Let's begin with an aspartate. It sits on a strand of our target, a nucleotidyltransferase domain-containing protein from an unclassified Cenarchaeum, with other acidic residues nearby and hydrophobic side chains to either side. Facing it is a helical minibinder of 74 residues.

Here is the target: MTSPIDITPYHLQIVQDILRRYLPSGFCVWVFGSRATWATRYSSDLDIAVQGANKLDFDTRLAIDIAFDESELPYTVDIIDLNDIDAKFKQIVDKEKIPLHIDNTK

And here is the starting binder: QEEVTDEDIAELKRLFKEVQKLKEELFLLKKNGPHSGGDETKAYRERYERTKPRIRELYRKLRRLAERRRRRRQ

Modelled complex:
């Protein structure tokens, strides 16, 4: 039985906790890249896309990056804002992204 | 009282952009090039891994500054 995303439940909880803490309400979250396509065996990065009505401001993006950098995750977490990437890259991400449910108690 | 300099913020923004650019380029290389961990992607990964310590040092500085701004204390 496979989950939709190649990540352990423990690591998923860390990811969700950080995103819930820093993302503004109304943002959607996806995983893309090797962990969305289950090609993770020789890739260690977790690629996350986010999108809301507006781009994330710099302070929020920085806080998220710092939180992931200082977490116990054994791999790098890469955050991209779909409102802030070029169209060619966005098309690739849109083709493979899989929704990531953050605990939406908000 | 300590102050966040415009130069510290500018440097962090430049490094943040550099890391984002490297991550995007590495991702696109994986999609457009060899699909195994071949030698062509090794140079980009090595460049990325050499950049990370620099950005972590600046993250530590900016994390302190961001926390002080949030608390409005020094």
């Amino acid at each position: 039985m496979t989950s939709p995303i190649d990540i352990t439940p423990y690591h998923l909880q860390i990811v969700q906790d950080i995103l819930r803490r820093y993302l503004p309400s109304g943002f959607c979250v996806w995983v893309f890249g090797s962990r969305a396509t289950w090609a993770t065996r020789y890739s260690s990065d977790l690629d996350i896309a986010v999108q809301g009505a507006n781009k994330l401001d710099f302070d929020t993006r920085l806080a998220i990056d710092i939180a992931f950098d200082e977490s116990e995750l054994p791999y790098t977490v890469d955050i991209i804002d779909l409102n802030d990437i070029d169209a060619k890259f966005k098309q690739i991400v849109d083709k493979e992204k899989i929704p990531l449910h953050i605990d939406n108690t908000k | 009282q300590e102050e966040v300099t415009d130069e510290d913020i500018a440097e962090l923004k430049r490094l943040f952009k550099e890391v984002q650019k490297l991550k995007e380029e590495l991702f696109l290389l994986k999609k457009n090039g060899p699909h195994s961990g071949g030698d062509e992607t090794k140079a980009y990964r090595e460049r990325y891994e050499r950049t990370k310590p620099r950005i972590r040092e600046l993250y530590r500085k900016l994390r302190r500054l961001a926390e002080r701004r949030r608390r409005r204390r020094q």

Every structure and effect I describe comes from computational prediction, and real binding may differ. That aspartate is the target's D78. All mutations are in the binder, and each mutant is built from the baseline, the best design so far.

## Mutant 1: L12K, K23F, F27L

The binder's L12 rests on target F58 and L62, K23 pairs with target D78, and F27 nestles against target F32, G33, F89 and I92. With these mutations, predicted binding deteriorates relative to the baseline. No reliable pose emerges. Disturbing hydrophobic packing and a salt bridge together may be too much, but we can't apportion blame.

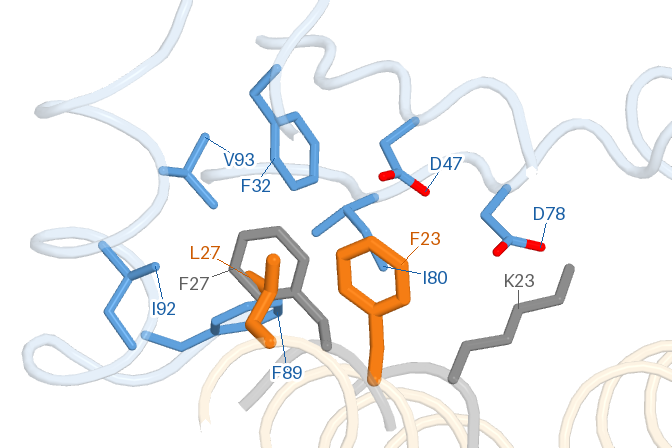
F27L and K23F near target F32, D78 and F89, with old side chains gray, new ones orange and target residues blue. In every panel, a dashed line is a polar contact in that particular model; only those that persist from model to model count as bonds in the text.

## Mutant 2: L28I, K31D

L28 only grazes target I92, while K31 forms a salt bridge with target E96. This mutant's predicted affinity rises above the baseline, so we keep both mutations. I28 packs against target K88 and I92, and D31 touches I92 and pairs with target K95. Elsewhere, binder K23 adds bridges to target D45 and D47, and binder Q20 hydrogen-bonds to the target's D84 backbone. The helix plausibly sits more snugly.

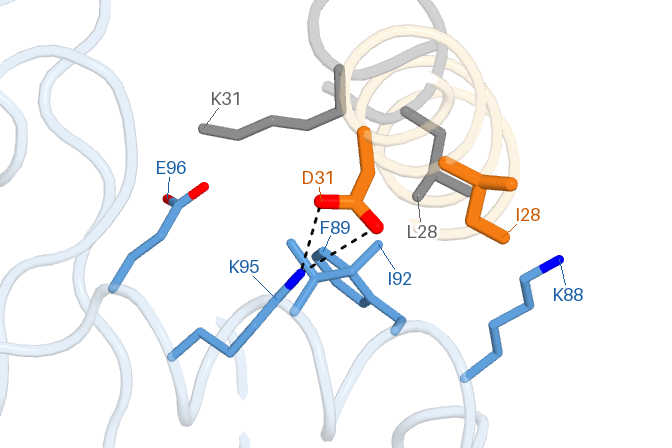
K31D and L28I beside target K88, I92, K95 and E96.

## Mutant 3: E7A, E49H

Neither glutamate has a lasting contact with the target. The mutant is predicted to be neither a stronger nor a weaker binder, and the baseline stays. The replacements also stay clear of the target, which probably explains the indifference.

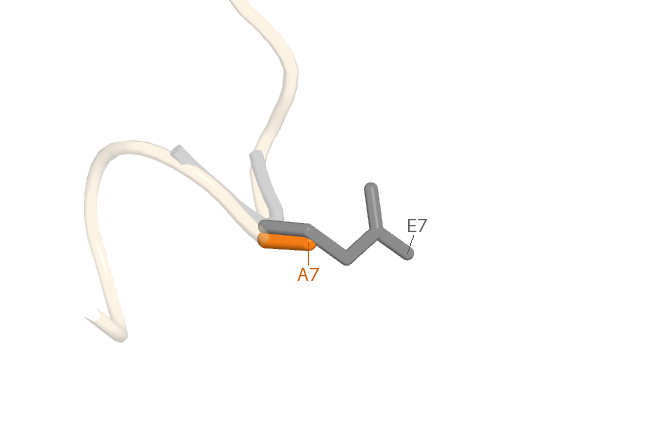
E7A, with no target residue near enough to draw.

## Mutant 4: K30T, Y48E

K30 brushes target E96, and Y48 hydrogen-bonds to target D45 and D78. Bearing these mutations, the binder is expected to bind less strongly. Neither new residue holds a contact, and the binder also loses its D31 bridge to target K95 and its Y59 packing on target I66. A glutamate facing aspartates may be repelled, though K30T could contribute.

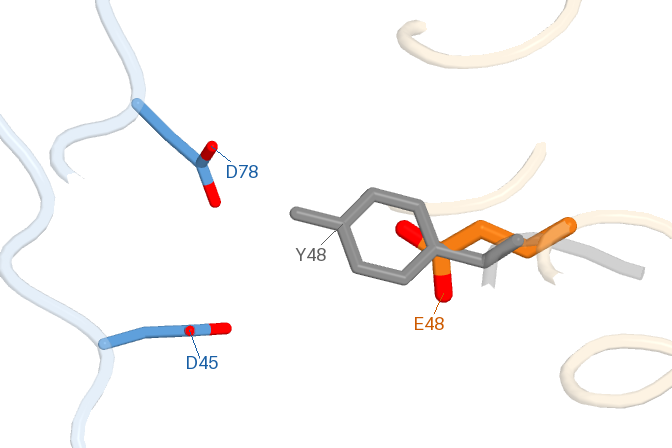
Y48E beside target D45 and D78.

## Mutant 5: L12F, K52A

L12 lies against target F58 and L62, whereas K52 hardly reaches target T76. Relative to the baseline, modelled binding deteriorates sharply, and the pose becomes uncertain. Phenylalanine may be too bulky here, or the lysine may matter more than its faint contact suggests.

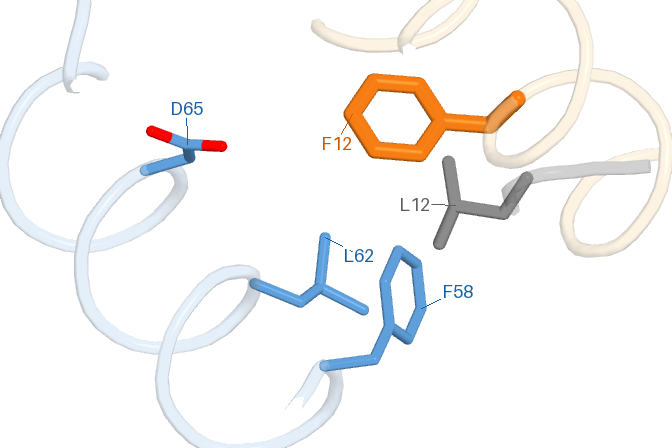
L12F near target F58, L62 and D65.

## Mutant 6: K23F, F27V

K23 bridges target D45, D47 and D78, and F27 occupies the patch around target F32 and F89. The mutant's predicted affinity sinks far below the baseline. There is no dependable pose, presumably because the acidic cluster loses its countercharge just as the neighboring patch loses its ring.

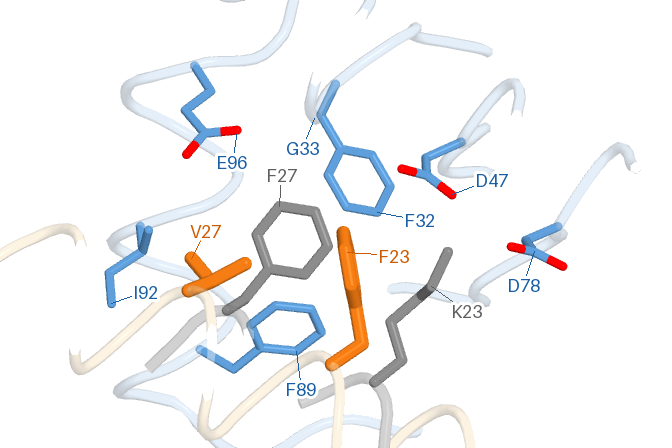
F27V and K23F near target F32, D47, D78 and F89.

## Mutant 7: L12M, L62I

Both binder leucines touch the target's own L62, and L12 also meets target F58. This mutant is computed to be the weaker binder, with no settled pose. Both mutations preserve hydrophobicity, so I suspect shape matters here.

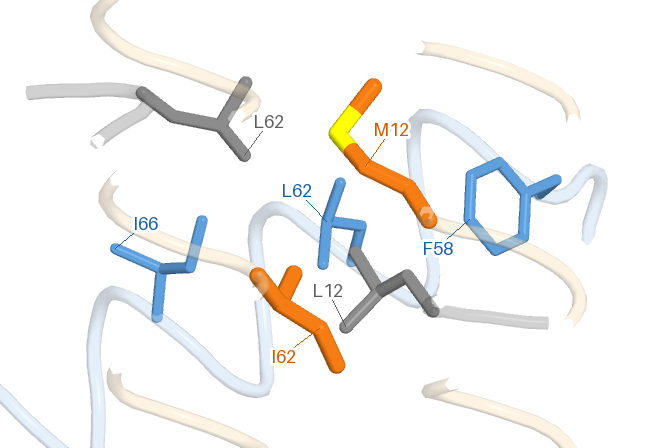
L12M and L62I near target F58, L62 and I66.

## Mutant 8: F16W, E24D, Y48W

F16 leans on target F58, E24 leans on target F89, and Y48 hydrogen-bonds to target D45 and D78. Carrying these mutations, the binder is predicted to bind much less strongly. It finds no convincing placement. The tryptophans may crowd the interface, but we can't separate their effects from the aspartate's.

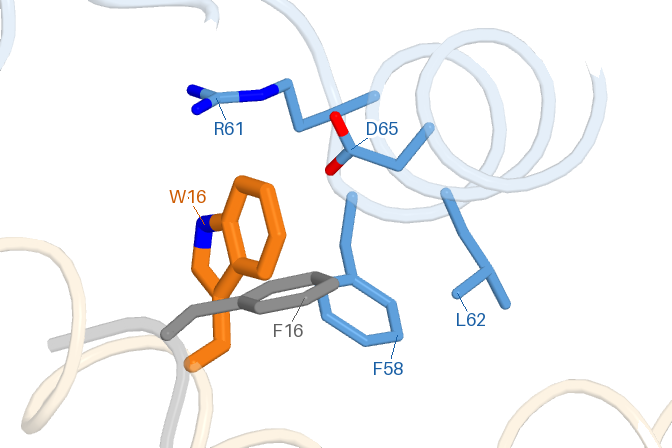
F16W near target F58, R61, L62 and D65.

## Mutant 9: I9L, E24Q

I9 touches target F58, and E24 touches target F89. Predicted binding is essentially unchanged, so neither mutation is kept. L9 loses its contact, while Q24 retains F89 and hydrogen-bonds to target D86. Binder K52 also settles against target T76. Perhaps the gains and the loss cancel.

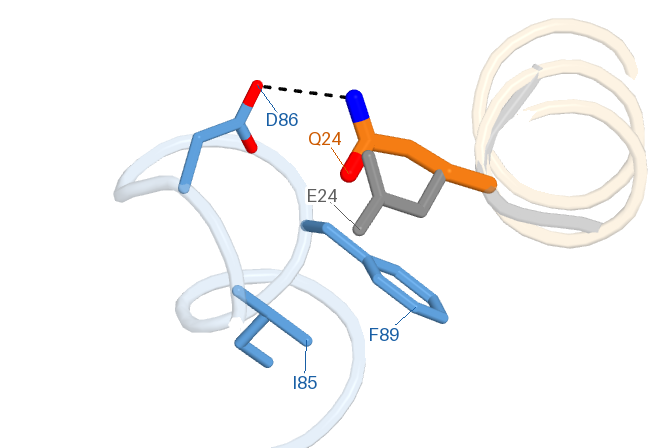
E24Q beside target I85, D86 and F89.

## Mutant 10: E24M, F27Q

E24 contacts target F89, which F27 also covers, along with target F32, G33 and I92. Here the computed affinity falls below the baseline. M24 keeps F89, but Q27 retains only I92 and adds a hydrogen bond to target E96. Binder I28 and D31 lose packing too. That hydrogen bond seems poor compensation for an aromatic ring.

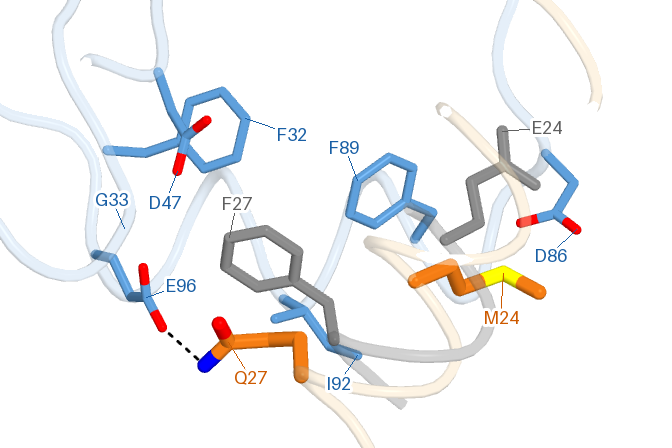
F27Q and E24M near target F32, F89, I92 and E96.

## Mutant 11: F16Y, F27D

F16 sits against target F58, and F27 against target F32, G33, F89 and I92. The mutant is expected to be a far weaker binder, and its pose is unresolved. Burying a carboxylate in a hydrophobic patch near target D47 is probably costly; the tyrosine's share is unknown.

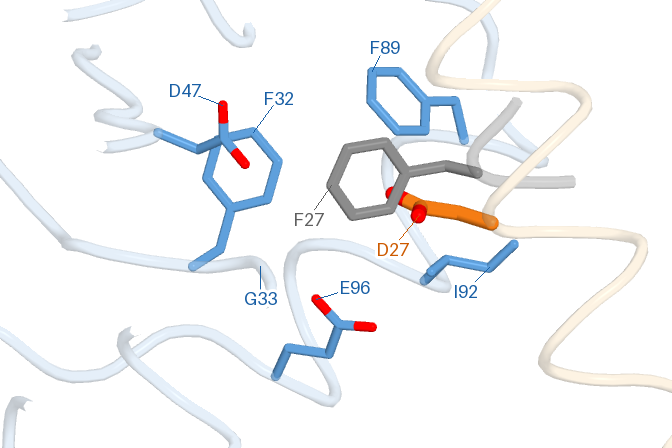
F27D near target F32, D47, F89 and I92.

## Mutant 12: F27V, I28Q

F27 spans that same patch, and I28 meets target K88 and I92. With these substitutions, the binder is modelled as binding less strongly. V27 keeps target F89 and I92 but loses F32 and G33, apparently for lack of reach. Q28 keeps only I92. Notice that a pose survives with valine, which suggests K23F contributed to the larger loss in mutant 6.

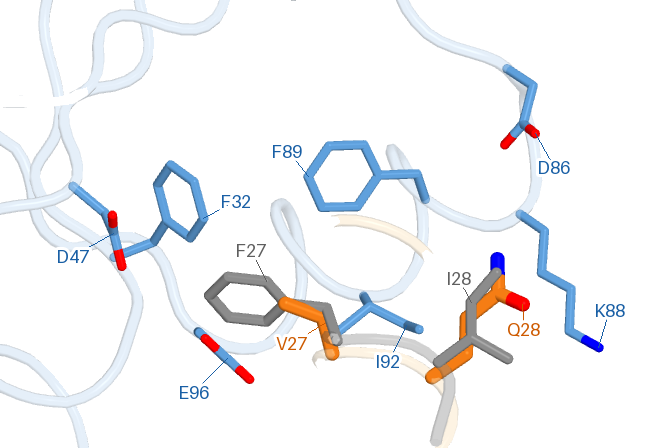
F27V and I28Q near target F32, K88, F89 and I92.

## Mutant 13: K23R, D31T

K23 pairs with target D45, D47 and D78, while D31 touches target I92 and pairs with target K95. Against the baseline, predicted binding deteriorates. R23 holds D47 and D78 but misses D45, and T31 keeps I92 without the salt bridge. Either missing charge pair could account for the drop.

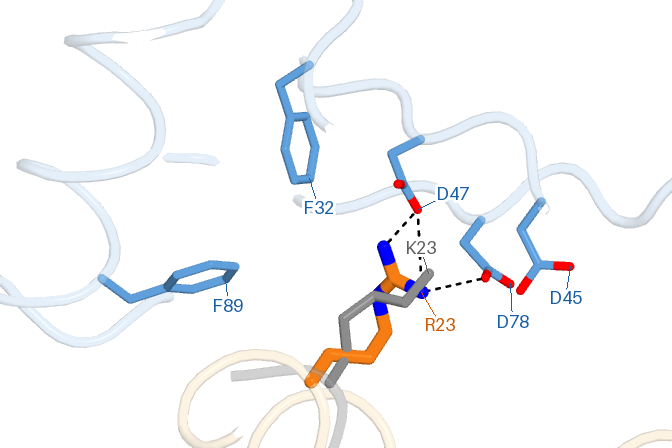
K23R among target D45, D47 and D78.

## Mutant 14: L12V, I55V, R56L

L12 contacts target F58 and L62, binder I55 has no persistent partner, and R56 both lies against and pairs with target D69. The mutant's predicted affinity climbs above the baseline, and all three mutations carry forward. V12 keeps F58, L56 still touches D69, and V55 and binder F16 now meet target L62.

Binder R45 gains a bridge to target D45, and binder K52 hydrogen-bonds to the target's V77 backbone. Meanwhile, binder Y48 releases target D45, and binder Y59 releases target D65. Smaller side chains may let the helices reseat, though no single mutation can claim the credit.

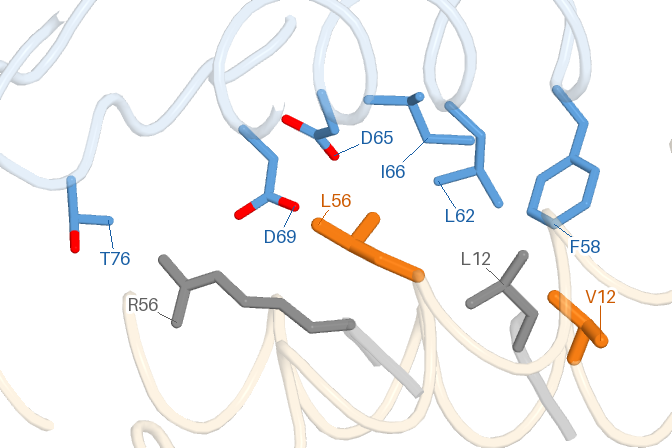
R56L and L12V near target F58, L62, D65 and D69.

## Mutant 15: E24S, K30R

E24 touches target F89 but sits close to the like charge of target D86, and K30 just skims target E96. This mutant is predicted to be the stronger binder and becomes the baseline. S24 keeps F89 without the repulsion, and R30 bridges to E96, although binder Q20 loses its hydrogen bond. Since E24Q also removed the charge without a net gain, serine's small size or the new bridge may be what counts.

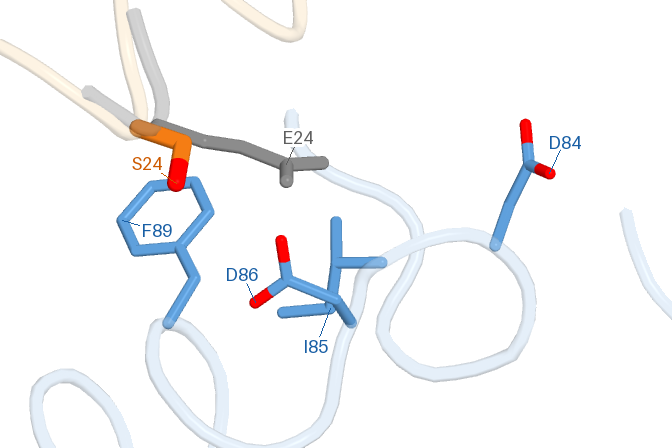
E24S beside target D84, D86 and F89.

## Mutant 16: E11H, Y48H

E11 has no stable target contact, and Y48 hydrogen-bonds to target D78. Bearing both histidines, the binder is expected to bind more strongly, so we keep them. Yet H11 makes no steady contact, H48 only grazes D78, and binder R45 loses its bridge to target D45. The contacts don't explain this gain.

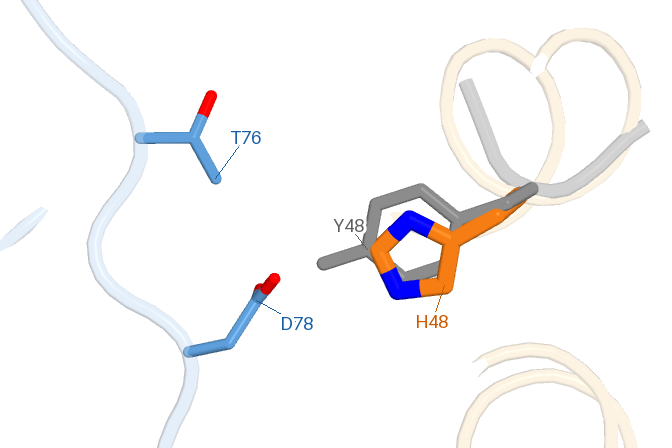
Y48H near target T76 and D78.

## Mutant 17: E49H, R63L

In the current baseline, neither E49 nor R63 steadily touches the target. Modelled binding deteriorates steeply. H49 brushes target D45 and L63 brushes target I66, which hardly accounts for it. E49H was tolerated in mutant 3, so suspicion falls on R63L, but the baseline has changed since then.

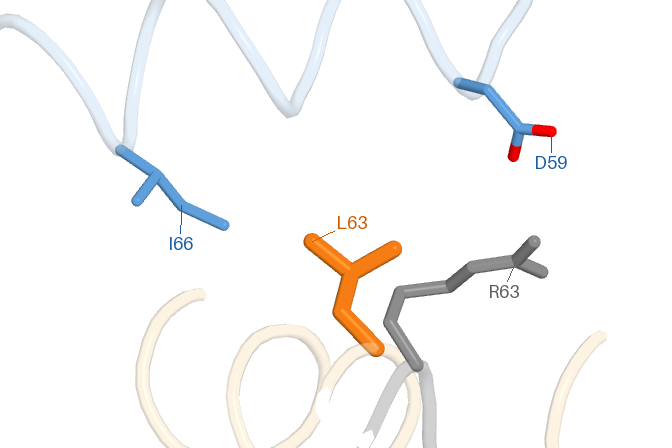
R63L near target D59 and I66.

## Mutant 18: K17R, I28V

K17 pairs with target D84 while lying near the like charge of target K55, and I28 rests on target K88. The mutant's predicted affinity stays about level, and we retain the baseline. V28 preserves the packing. R17 gives up both the attraction and the repulsion, which may balance out.

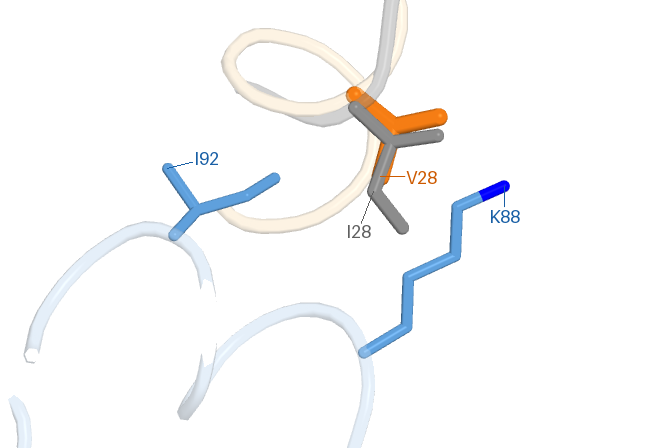
I28V beside target K88 and I92.

## Mutant 19: V12T, K52L

V12 touches target F58, and K52 now bridges target D65 and D78 while hydrogen-bonding to the target's V77 backbone. This mutant is computed to be much the weaker binder. T12 only skims target F58 and L62, and L52 only skims target T76 and D78. Leucine cannot replace the lysine's polar interactions, and threonine adds a hydroxyl to a hydrophobic spot, so both probably hurt.

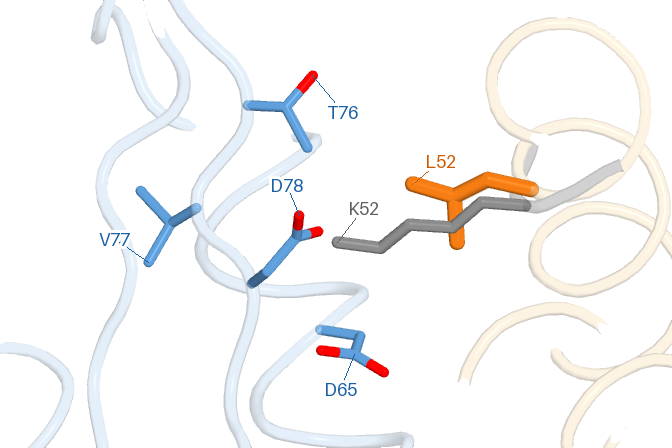
K52L near target D65, T76, V77 and D78.

## What this target wants

The best design overall is mutant 16, which carries E11H, L12V, E24S, L28I, K30R, K31D, Y48H, I55V and R56L. It is predicted to bind far better than the start, with a confidently modelled interface.

Its sequence is: QEEVTDEDIAHVKRLFKEVQKLKSELFILRDNGPHSGGDETKAYRERHERTKPRVLELYRKLRRLAERRRRRRQ

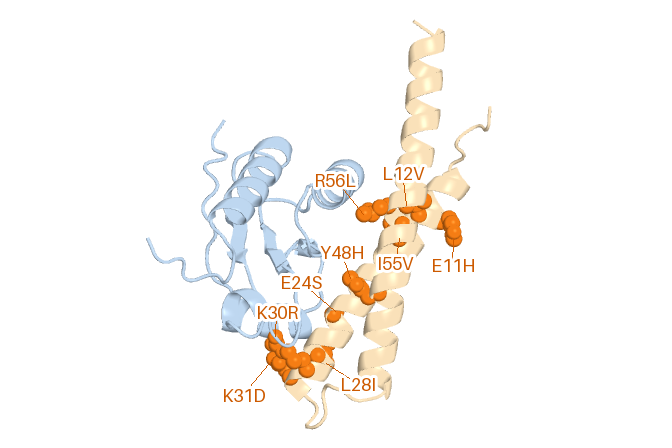
The final complex, with the target pale blue, the binder pale orange and side chains that differ from the start as orange spheres.

So, remembering that these mutations always came in groups, what do the predictions favor? At the center, they favor lysines at binder positions 23 and 52. Both reach target D78, with K23 also engaging D45 and D47, and K52 engaging D65.

On one side, they favor phenylalanine at binder position 27, covering target F32, G33, F89 and I92. Around it, they prefer a small neutral residue at 24, isoleucine or valine at 28, arginine at 30 facing target E96, and aspartate at 31.

On the other side, target F58, L62 and I66 take hydrophobic packing from a compact valine at binder position 12, phenylalanine at 16 and tyrosine at 59. Binder L56 lies against target D65 and D69, and binder R60 pairs with target E70.

The predictions argue against replacing either central lysine, putting anything smaller or polar at binder position 27, placing bulky or polar residues at 12, enlarging 16, or putting an acid at 48. They also favor leaving binder R63 in place, even though it has no steady partner on the target.